User: The target is the archaeal UPF0146 protein KIH01_02890, possibly just one domain of it, and the binder is a 112-residue nanobody.

Target sequence: MAEFIEARYCNARKIVEIGVGRQVGVAVKLAEKIRAEIILTDINPDYFKSIKTRSNVRLVVNDIFNPNWKLYEGADLIYSIRPNPEVQKQIIEVAFKSGADSLLKVLSDEWPETDNKYMRHEVVNYKGVILHLFLNTVRQKDSR

Starting nanobody: EVQLVESGGGLVQAGGSLRLSCVASGITISGNQLAWYRQPPGNERDWVATIVLGDTFYADSVKGRFTVSRDNAKNTLYLQMNSLEPEDTATYYCWDATDKIWGQGTLVTVSS

In silico complex, binder last:
């Protein structure tokens, strides 16, 4: 997962993880490999006690169902590792509203989906790991 | 220079109406994903409405009362706010999600 994000989002300015919990391996690898601001979120601040802080990493208590929109503004990617099905839908919706893509790693019996036609679902098999990428398809206008 | 400038805020009585404008310069907003957000006093910024192409999306708290629209010829985003309530009191910001640019905000105060 971290290698896929590095390959596809190496020029990102801001990346957000939803529900980091105790699973910090992706975040730690990303913080070492890319220059983006990386924001790790969870509703439980106790999980942050095990996370080694770097200059490009912020730890924020946040509930995706009551989001602080300044947290997500300008994000290029919002990702989560094994979020609950209800959280999966909410991540895709928050990513859309923020102008970001979303990337989900889910359980093998789960299939994330959206009815938002501006979020294109791409299923990625990266080294035998299935990832669900939702691309924001609204084209950026560049007058120059 | 790219900028978004909101106007049309002010003091209004509960049940009243206001129309907010957001004028873009340095970019053309046609085809962009545009939104209105609001920040109530002492609270965090909340999503209000989004427009992309001909499609509109609304927060549940404003559905049926607020209408987002745009005039591509005037390079302007609008928010028509009807049946205003005291809880609609906030600084309203326009957001260009495509270019990732905020406006400076316009204050709306709804008196009871």
């Amino acid at each position: 997962m971290a290698e896929f994000i590095e390959a596809r989002y190496c020029n990102a300015r801001k990346i957000v993880e939803i529900g980091v919990g105790r699973q910090v391996g992706v975040a730690v690898k990303l913080a070492e490999k890319i220059r983006a601001e990386i924001i790790l979120t969870d509703i439980n601040p106790d999980y942050f006690k095990s996370i080694k802080t770097r200059s490009n990493v912020r730890l924020v208590v946040n509930d995706i169902f009551n989001p602080n929109w300044k947290l997500y503004e300008g994000a290029d990617l919002i990702y989560s590792i094994r979020p609950n099905p209800e959280v999966q839908k909410q991540i895709i919706e928050v990513a859309f509203k923020s102008g970001a893509d979303s990337l989900l790693k889910v359980l093998s019996d789960e299939w994330p989906e959206t009815d938002n036609k501006y979020m294109r679902h791409e299923v990625v098999n990266y080294k035998g790991v299935i990832l669900h990428l939702f691309l924001n398809t609204v084209r950026q206008k560049d007058s120059r | 220079e790219v900028q978004l400038v909101e106007s049309g805020g002010g003091l209004v009585q509960a049940g009243g109406s206001l129309r907010l404008s957001c004028v873009a310069s340095g970019i053309t907003i046609s085809g962009n994903q545009l939104a209105w957000y609001r920040q109530p006093p002492g609270n965090e910024r909340d999503w209000v409405a989004t427009i992309v192409l001909g499609d509109t999306f609304y927060a549940d708290s404003v559905k049926g009362r607020f209408t987002v629209s745009r005039d591509n010829a005037k390079n302007t985003l609008y928010l028509q706010m009807n049946s205003l309530e005291p809880e609609d009191t906030a600084t309203y910001y326009c957001w260009d999600a495509t270019d990732k640019i905020w406006g400076q905000g316009t204050l709306v105060t709804v008196s009871s």

Where is the site?

Model: It spans the target's helical residues W69, F96, K97 and S98, strand residue N136, and loops around E73, Y118 and V138. Numbering is sequential along each chain, not an antibody scheme. All structures and outcomes here are computed, not measured. Each candidate edits the parent sequence, meaning the best binder so far.

User: Does L53Y, in CDR2, raise, lower or preserve predicted binding?

Model: It preserves it, and the parent stays. Leucine and tyrosine both rest against the target's Y118, so the ring seems to add little. The binder's K100 also ends up near the target's like-charged R139.

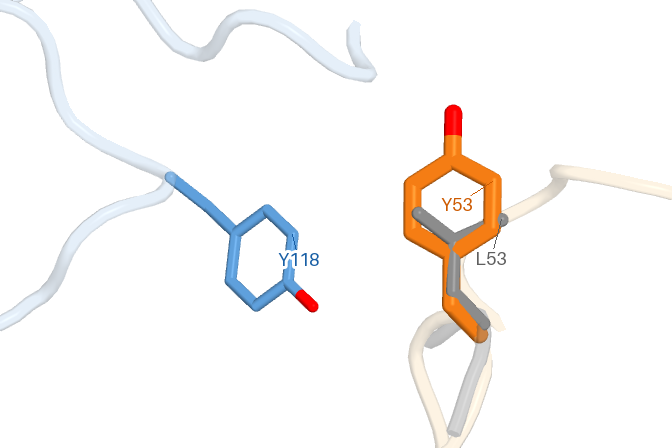
L53Y beside target Y118, with the old side chain gray, the new one orange and target residues blue. Each close-up shows one of several predicted models, with close polar atoms joined by dashes; some don't hold up in repeat predictions, and the text doesn't count them.

User: After D99E, in CDR3, how well is the binder expected to bind?

Model: Probably about as well as before, so the edit is not kept. Aspartate only grazes the target's K141, and glutamate finds no steady partner. The binder's K100 trades its salt bridge with target D76 for a hydrogen bond to the target's G99 backbone, and nears R139.

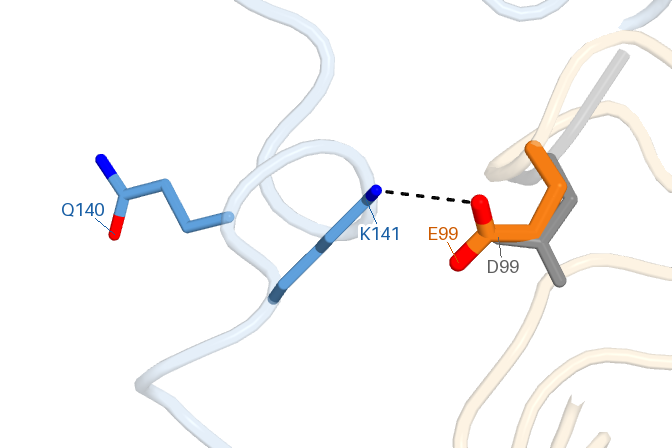
D99E with target Q140 and K141.

User: Does a candidate combining Q33S in CDR1 and T98I in CDR3 hold the target more firmly?

Model: No, far less firmly in the prediction, and both edits are dropped. The parent's Q33 hydrogen-bonds to the target's F96 backbone and N136 and packs against F96 and V138, while its T98 touches target Q140. The candidate cannot be placed reliably. Serine may be too short for those bonds, but the two effects cannot be separated.

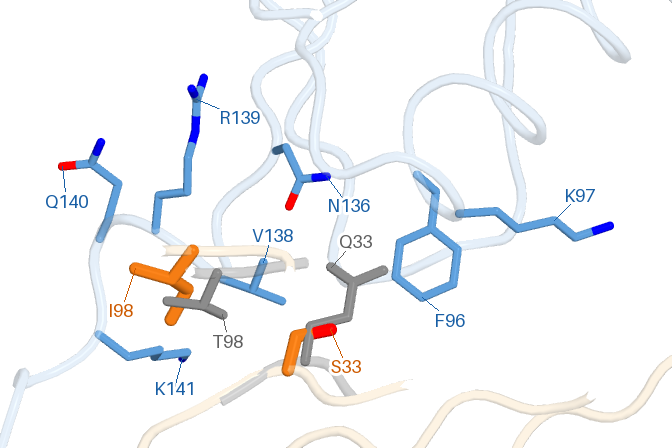
Q33S and T98I with target F96, N136, V138 and Q140.

User: Could T50Y, in CDR2, cost the binder some grip?

Model: Yes, the modelled grip loosens, so threonine stays. It sits against the target's F96, whereas tyrosine meets the target's K97. The binder's V52 also loses target V138, and its F57 loses target F96. The bulky ring probably crowds its neighbours out of position.

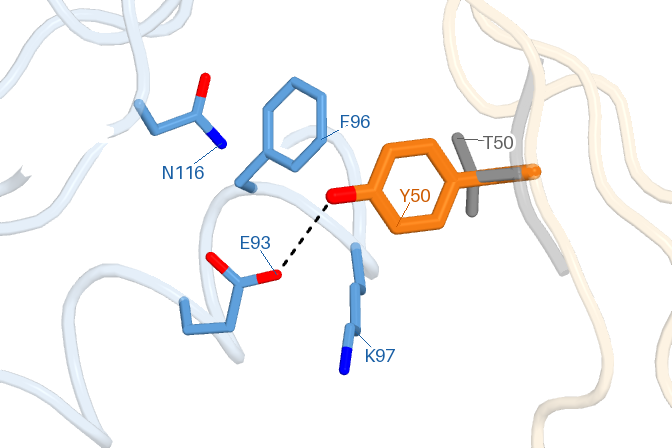
T50Y with target F96 and K97.

User: How does D55T, in CDR2, change binding?

Model: It severely erodes predicted binding and is discarded. Aspartate forms a salt bridge with the target's K117, and both hydrogen-bonds to and packs against Y118. With threonine, no dependable pose emerges, plausibly because a neutral side chain cannot pair with lysine's charge.

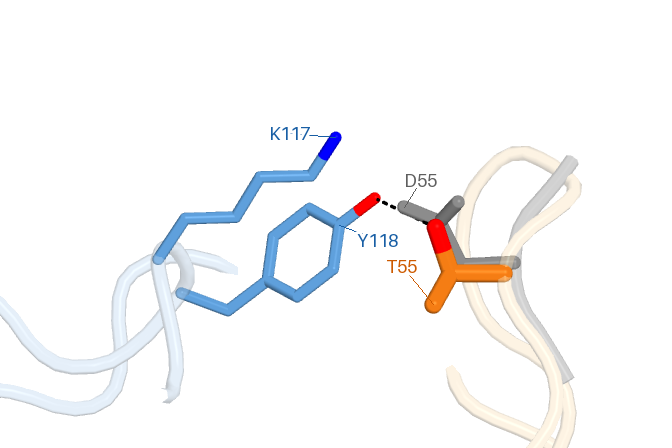
D55T with target K117 and Y118.

User: Consider A97V, in CDR3. Is binding raised, lowered or preserved?

Model: Raised, by the prediction, and this candidate becomes the parent. Both alanine and valine only brush the target's K97, S98 and G99, and the binder's K100 loses a hydrogen bond to the target's A75 backbone. These contacts do not explain the gain.

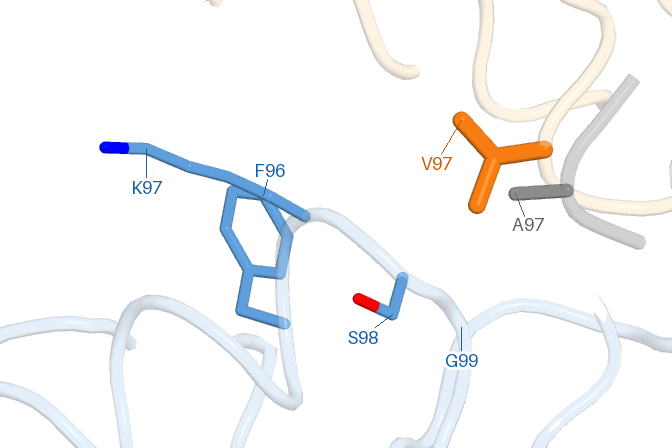
A97V with target K97, S98 and G99.

User: What does D99L do to binding?

Model: It preserves computed binding, leaving the parent unchanged. Aspartate's faint contact with the target's K141 disappears, and leucine makes no lasting one. With glutamate also tolerated, this position appears to contribute little.

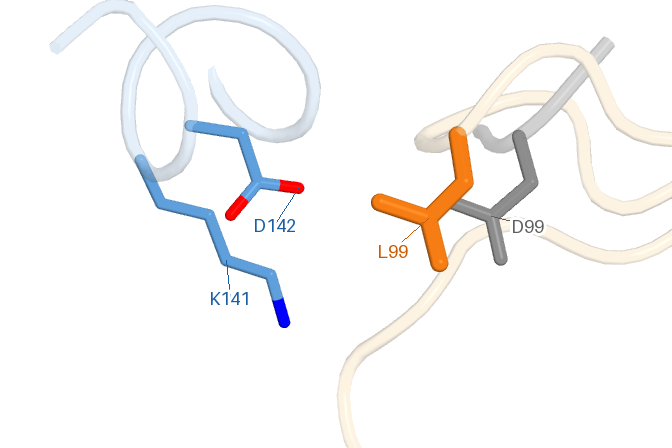
D99L with target K141 and D142.

User: How well does the binder bind after Q33E?

Model: Probably far less well, so glutamine stays. It hydrogen-bonds to the target's F96 backbone and lies against F96 and V138, while the glutamate candidate has no trustworthy pose. Glutamate is similar in size but charged and unable to donate a hydrogen bond, which likely suits this spot poorly.

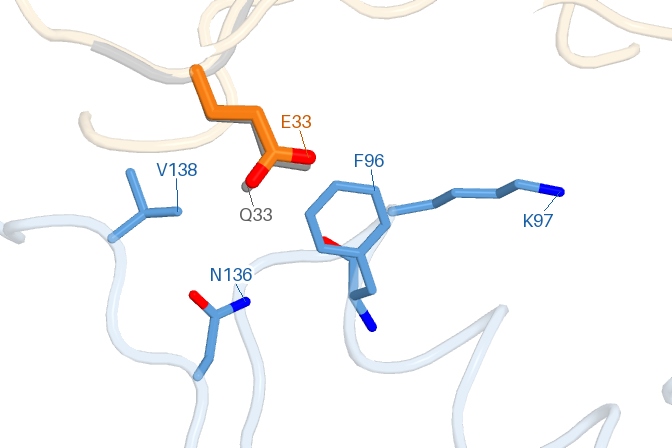
Q33E laid onto the parent's pose, with target F96, N136 and V138.

User: I'm curious whether F57W, in CDR2, leaves the target bound more firmly.

Model: Yes, much more firmly as modelled, and it joins A97V in the parent. Phenylalanine contacts the target's F96, while tryptophan reaches both F96 and Y118. Its larger ring system appears to bridge the two aromatic residues.

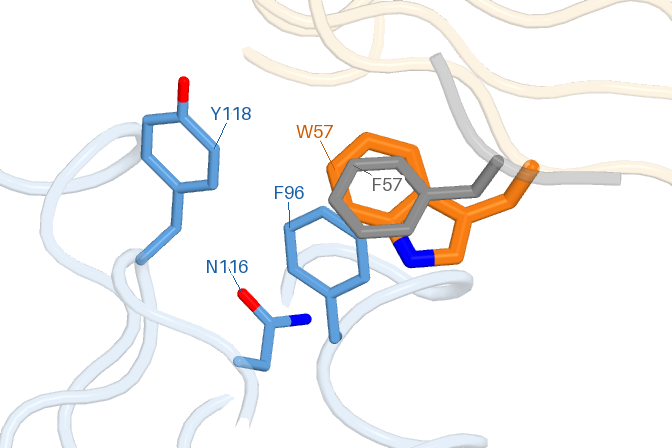
F57W with target F96 and Y118.

User: Could L53I together with D55Y weaken the grip?

Model: Yes, the predicted grip loosens sharply, and neither is kept. In the parent, both binder positions touch the target's Y118, and D55 pairs with K117. The candidate finds no convincing placement. Losing the charge would fit the D55T result, though isoleucine's share is unknown.

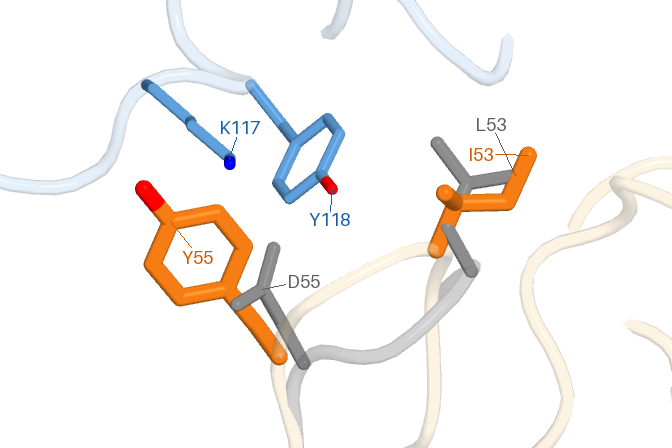
L53I and D55Y laid onto the parent's pose, with target K117 and Y118.

User: Briefly, what is the effect of L53M?

Model: It leaves expected binding about as is, so the parent stands. Methionine takes over leucine's contact with the target's Y118, suggesting that several sizeable side chains can supply the nonpolar surface needed here.

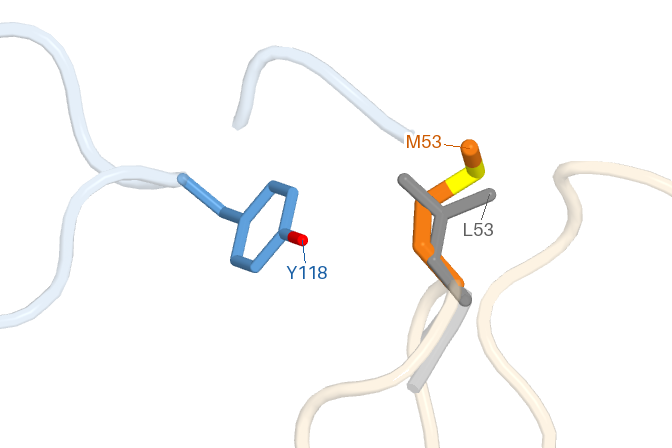
L53M with target Y118.

User: Consider V52G, in CDR2. Which way does binding go, if either?

Model: Far down in the prediction, and the edit is set aside. Valine nestles among the target's F96, Y118 and V138, and with glycine the pose becomes uncertain. Removing the side chain probably leaves a hole in that hydrophobic cluster and may loosen the loop.

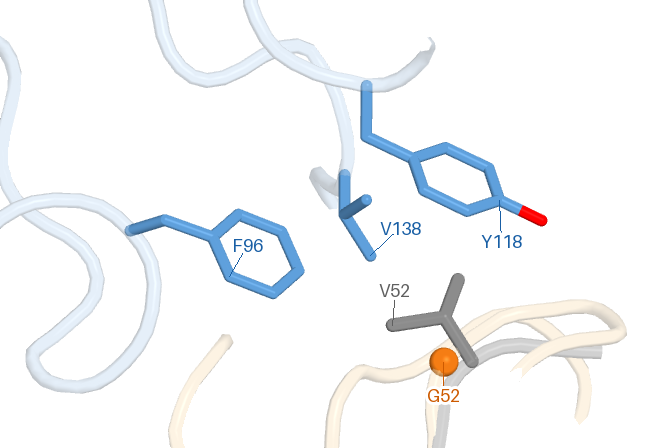
V52G with target F96, Y118 and V138.

User: Does W57H raise, lower or preserve binding?

Model: It greatly lowers predicted binding, so tryptophan stays. Histidine hardly reaches the target's F96 and misses Y118. The binder's Q33 loses its bond to target N136 and its T50 loses target F96, although its V97 gains contact with target S98. A smaller, more polar ring seems unable to cover the aromatic patch.

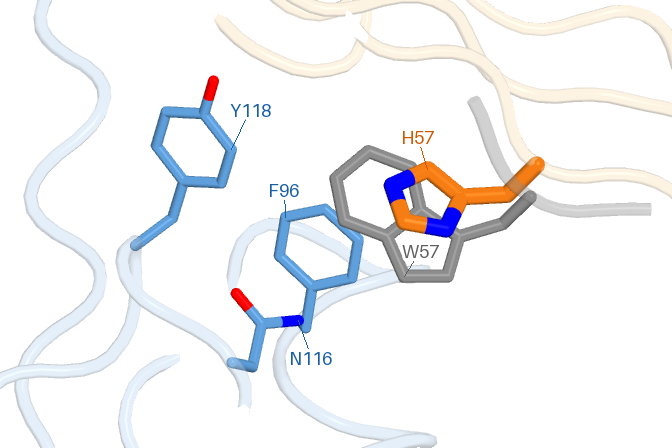
W57H with target F96 and Y118.

User: How well does the candidate with T98D bind?

Model: Probably far less well than the parent, which stays. Threonine skims the target's V138, while aspartate lies against R139 without forming a salt bridge. The binder's Q33 loses its bond to target N136, and its W95 loses target E73 and S98. The new charge may pull CDR3 out of place.

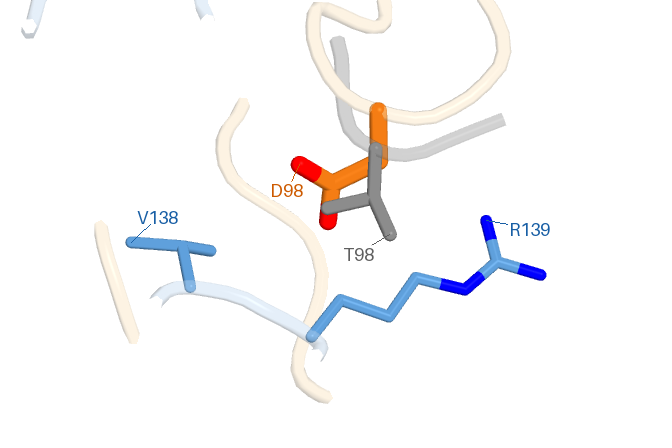
T98D with target V138 and R139.

User: Is the target held more firmly with D55W?

Model: No, it is predicted to be held far less firmly, and aspartate remains. No reliable pose replaces its links to the target's K117 and Y118. With both small and large neutral replacements faring badly, the negative charge looks important.

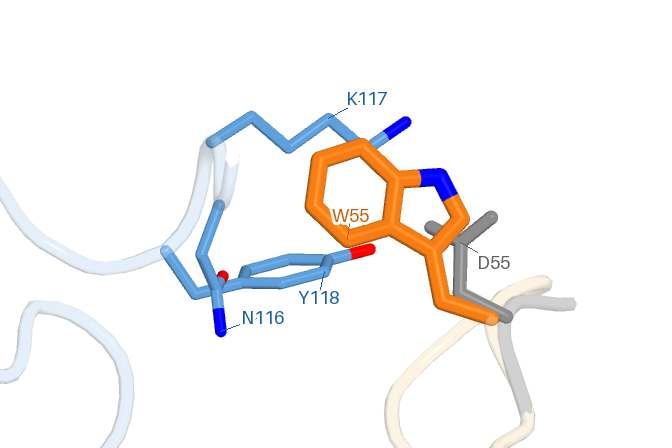
D55W laid onto the parent's pose, with target K117 and Y118.

User: Could L53Y paired with W95N, in CDR3, cost some grip?

Model: No, the computed grip tightens, and both enter the parent. Tyrosine keeps leucine's contact with the target's Y118. Asparagine gives up tryptophan's packing against the target's E73, G74 and S98 and makes no steady contact, so the gain is unexplained. L53Y alone made little difference on an earlier parent, but W95N is not tested alone, so neither can take the credit.

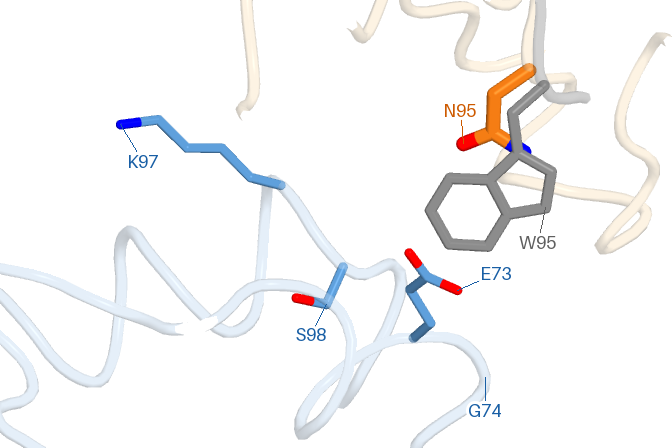
W95N with target E73, G74 and S98.

User: In short, how does V52I change binding?

Model: It erodes modelled binding, so valine stays. Both touch the target's F96, Y118 and V138, so the contacts alone give no reason. Given the glycine result, the space may be just valine-sized.

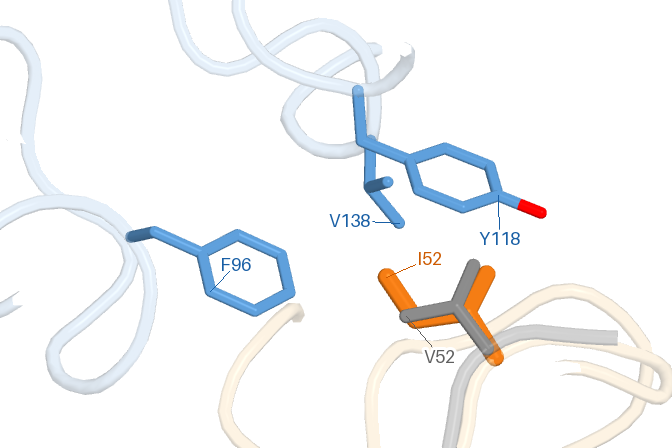
V52I with target F96, Y118 and V138.

User: Consider Q33V. Does it raise, lower or preserve binding?

Model: It lowers predicted binding steeply and is not kept. Valine still packs against the target's F96 and V138 but lacks glutamine's hydrogen bonds to the F96 backbone and N136. The binder's T50 and V52 lose target F96, and its K100 loses a bond to the target's G74 backbone. A new bond from the binder's T28 backbone to target K141 does not compensate. Packing alone seems insufficient at position 33.

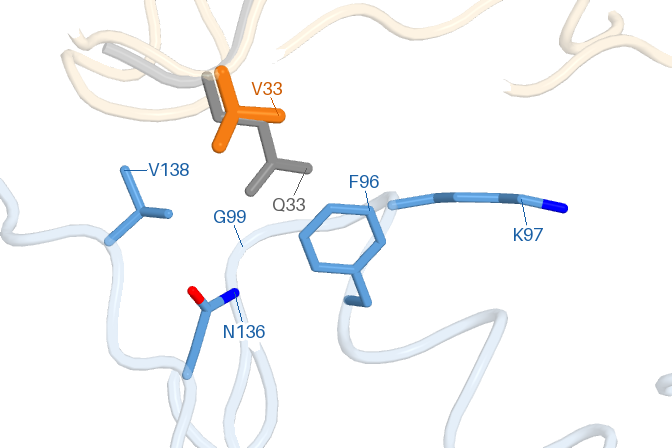
Q33V with target F96, N136 and V138.

User: Which design comes out best overall?

Model: The one carrying L53Y, F57W, W95N and A97V. It is predicted to bind far better than the start, with a confidently modelled interface.

Final nanobody: EVQLVESGGGLVQAGGSLRLSCVASGITISGNQLAWYRQPPGNERDWVATIVYGDTWYADSVKGRFTVSRDNAKNTLYLQMNSLEPEDTATYYCNDVTDKIWGQGTLVTVSS

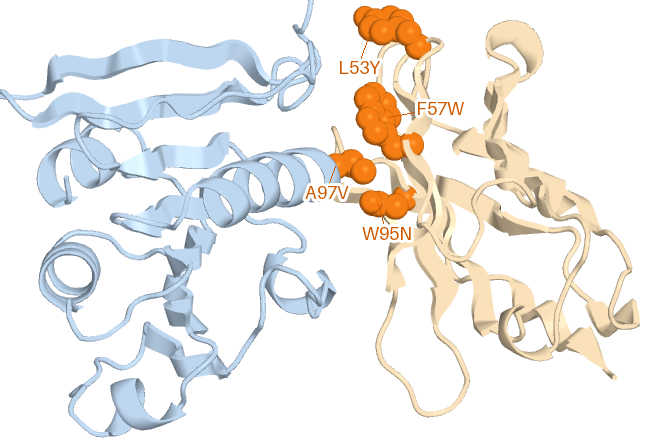
The final complex, target pale blue and binder pale orange, with side chains that differ from the start as orange spheres.

User: What does this target want from a binder?

Model: The predictions favor close coverage of the target's F96, Y118 and V138. On the binder, that means a large aromatic at 57, best as tryptophan, a snug valine at 52 and a compact threonine at 50. They also favor two polar anchors: glutamine at 33 for the target's F96 backbone and N136, and aspartate at 55 for its K117 and Y118.

Valine at binder position 97 is favored, as is N95 together with Y53, for unclear reasons. Position 53 accepts leucine, methionine or tyrosine, and 99 is tolerant. Other modelled contacts go untested: the binder's Y37 and W47 on target W69, its R45 and W102 on target E73, and its K100 paired with target D76.

The predictions argue against bulk at binder position 50, shrinking or enlarging 52, histidine at 57, aspartate at 98, and giving up either the amide at 33 or the charge at 55.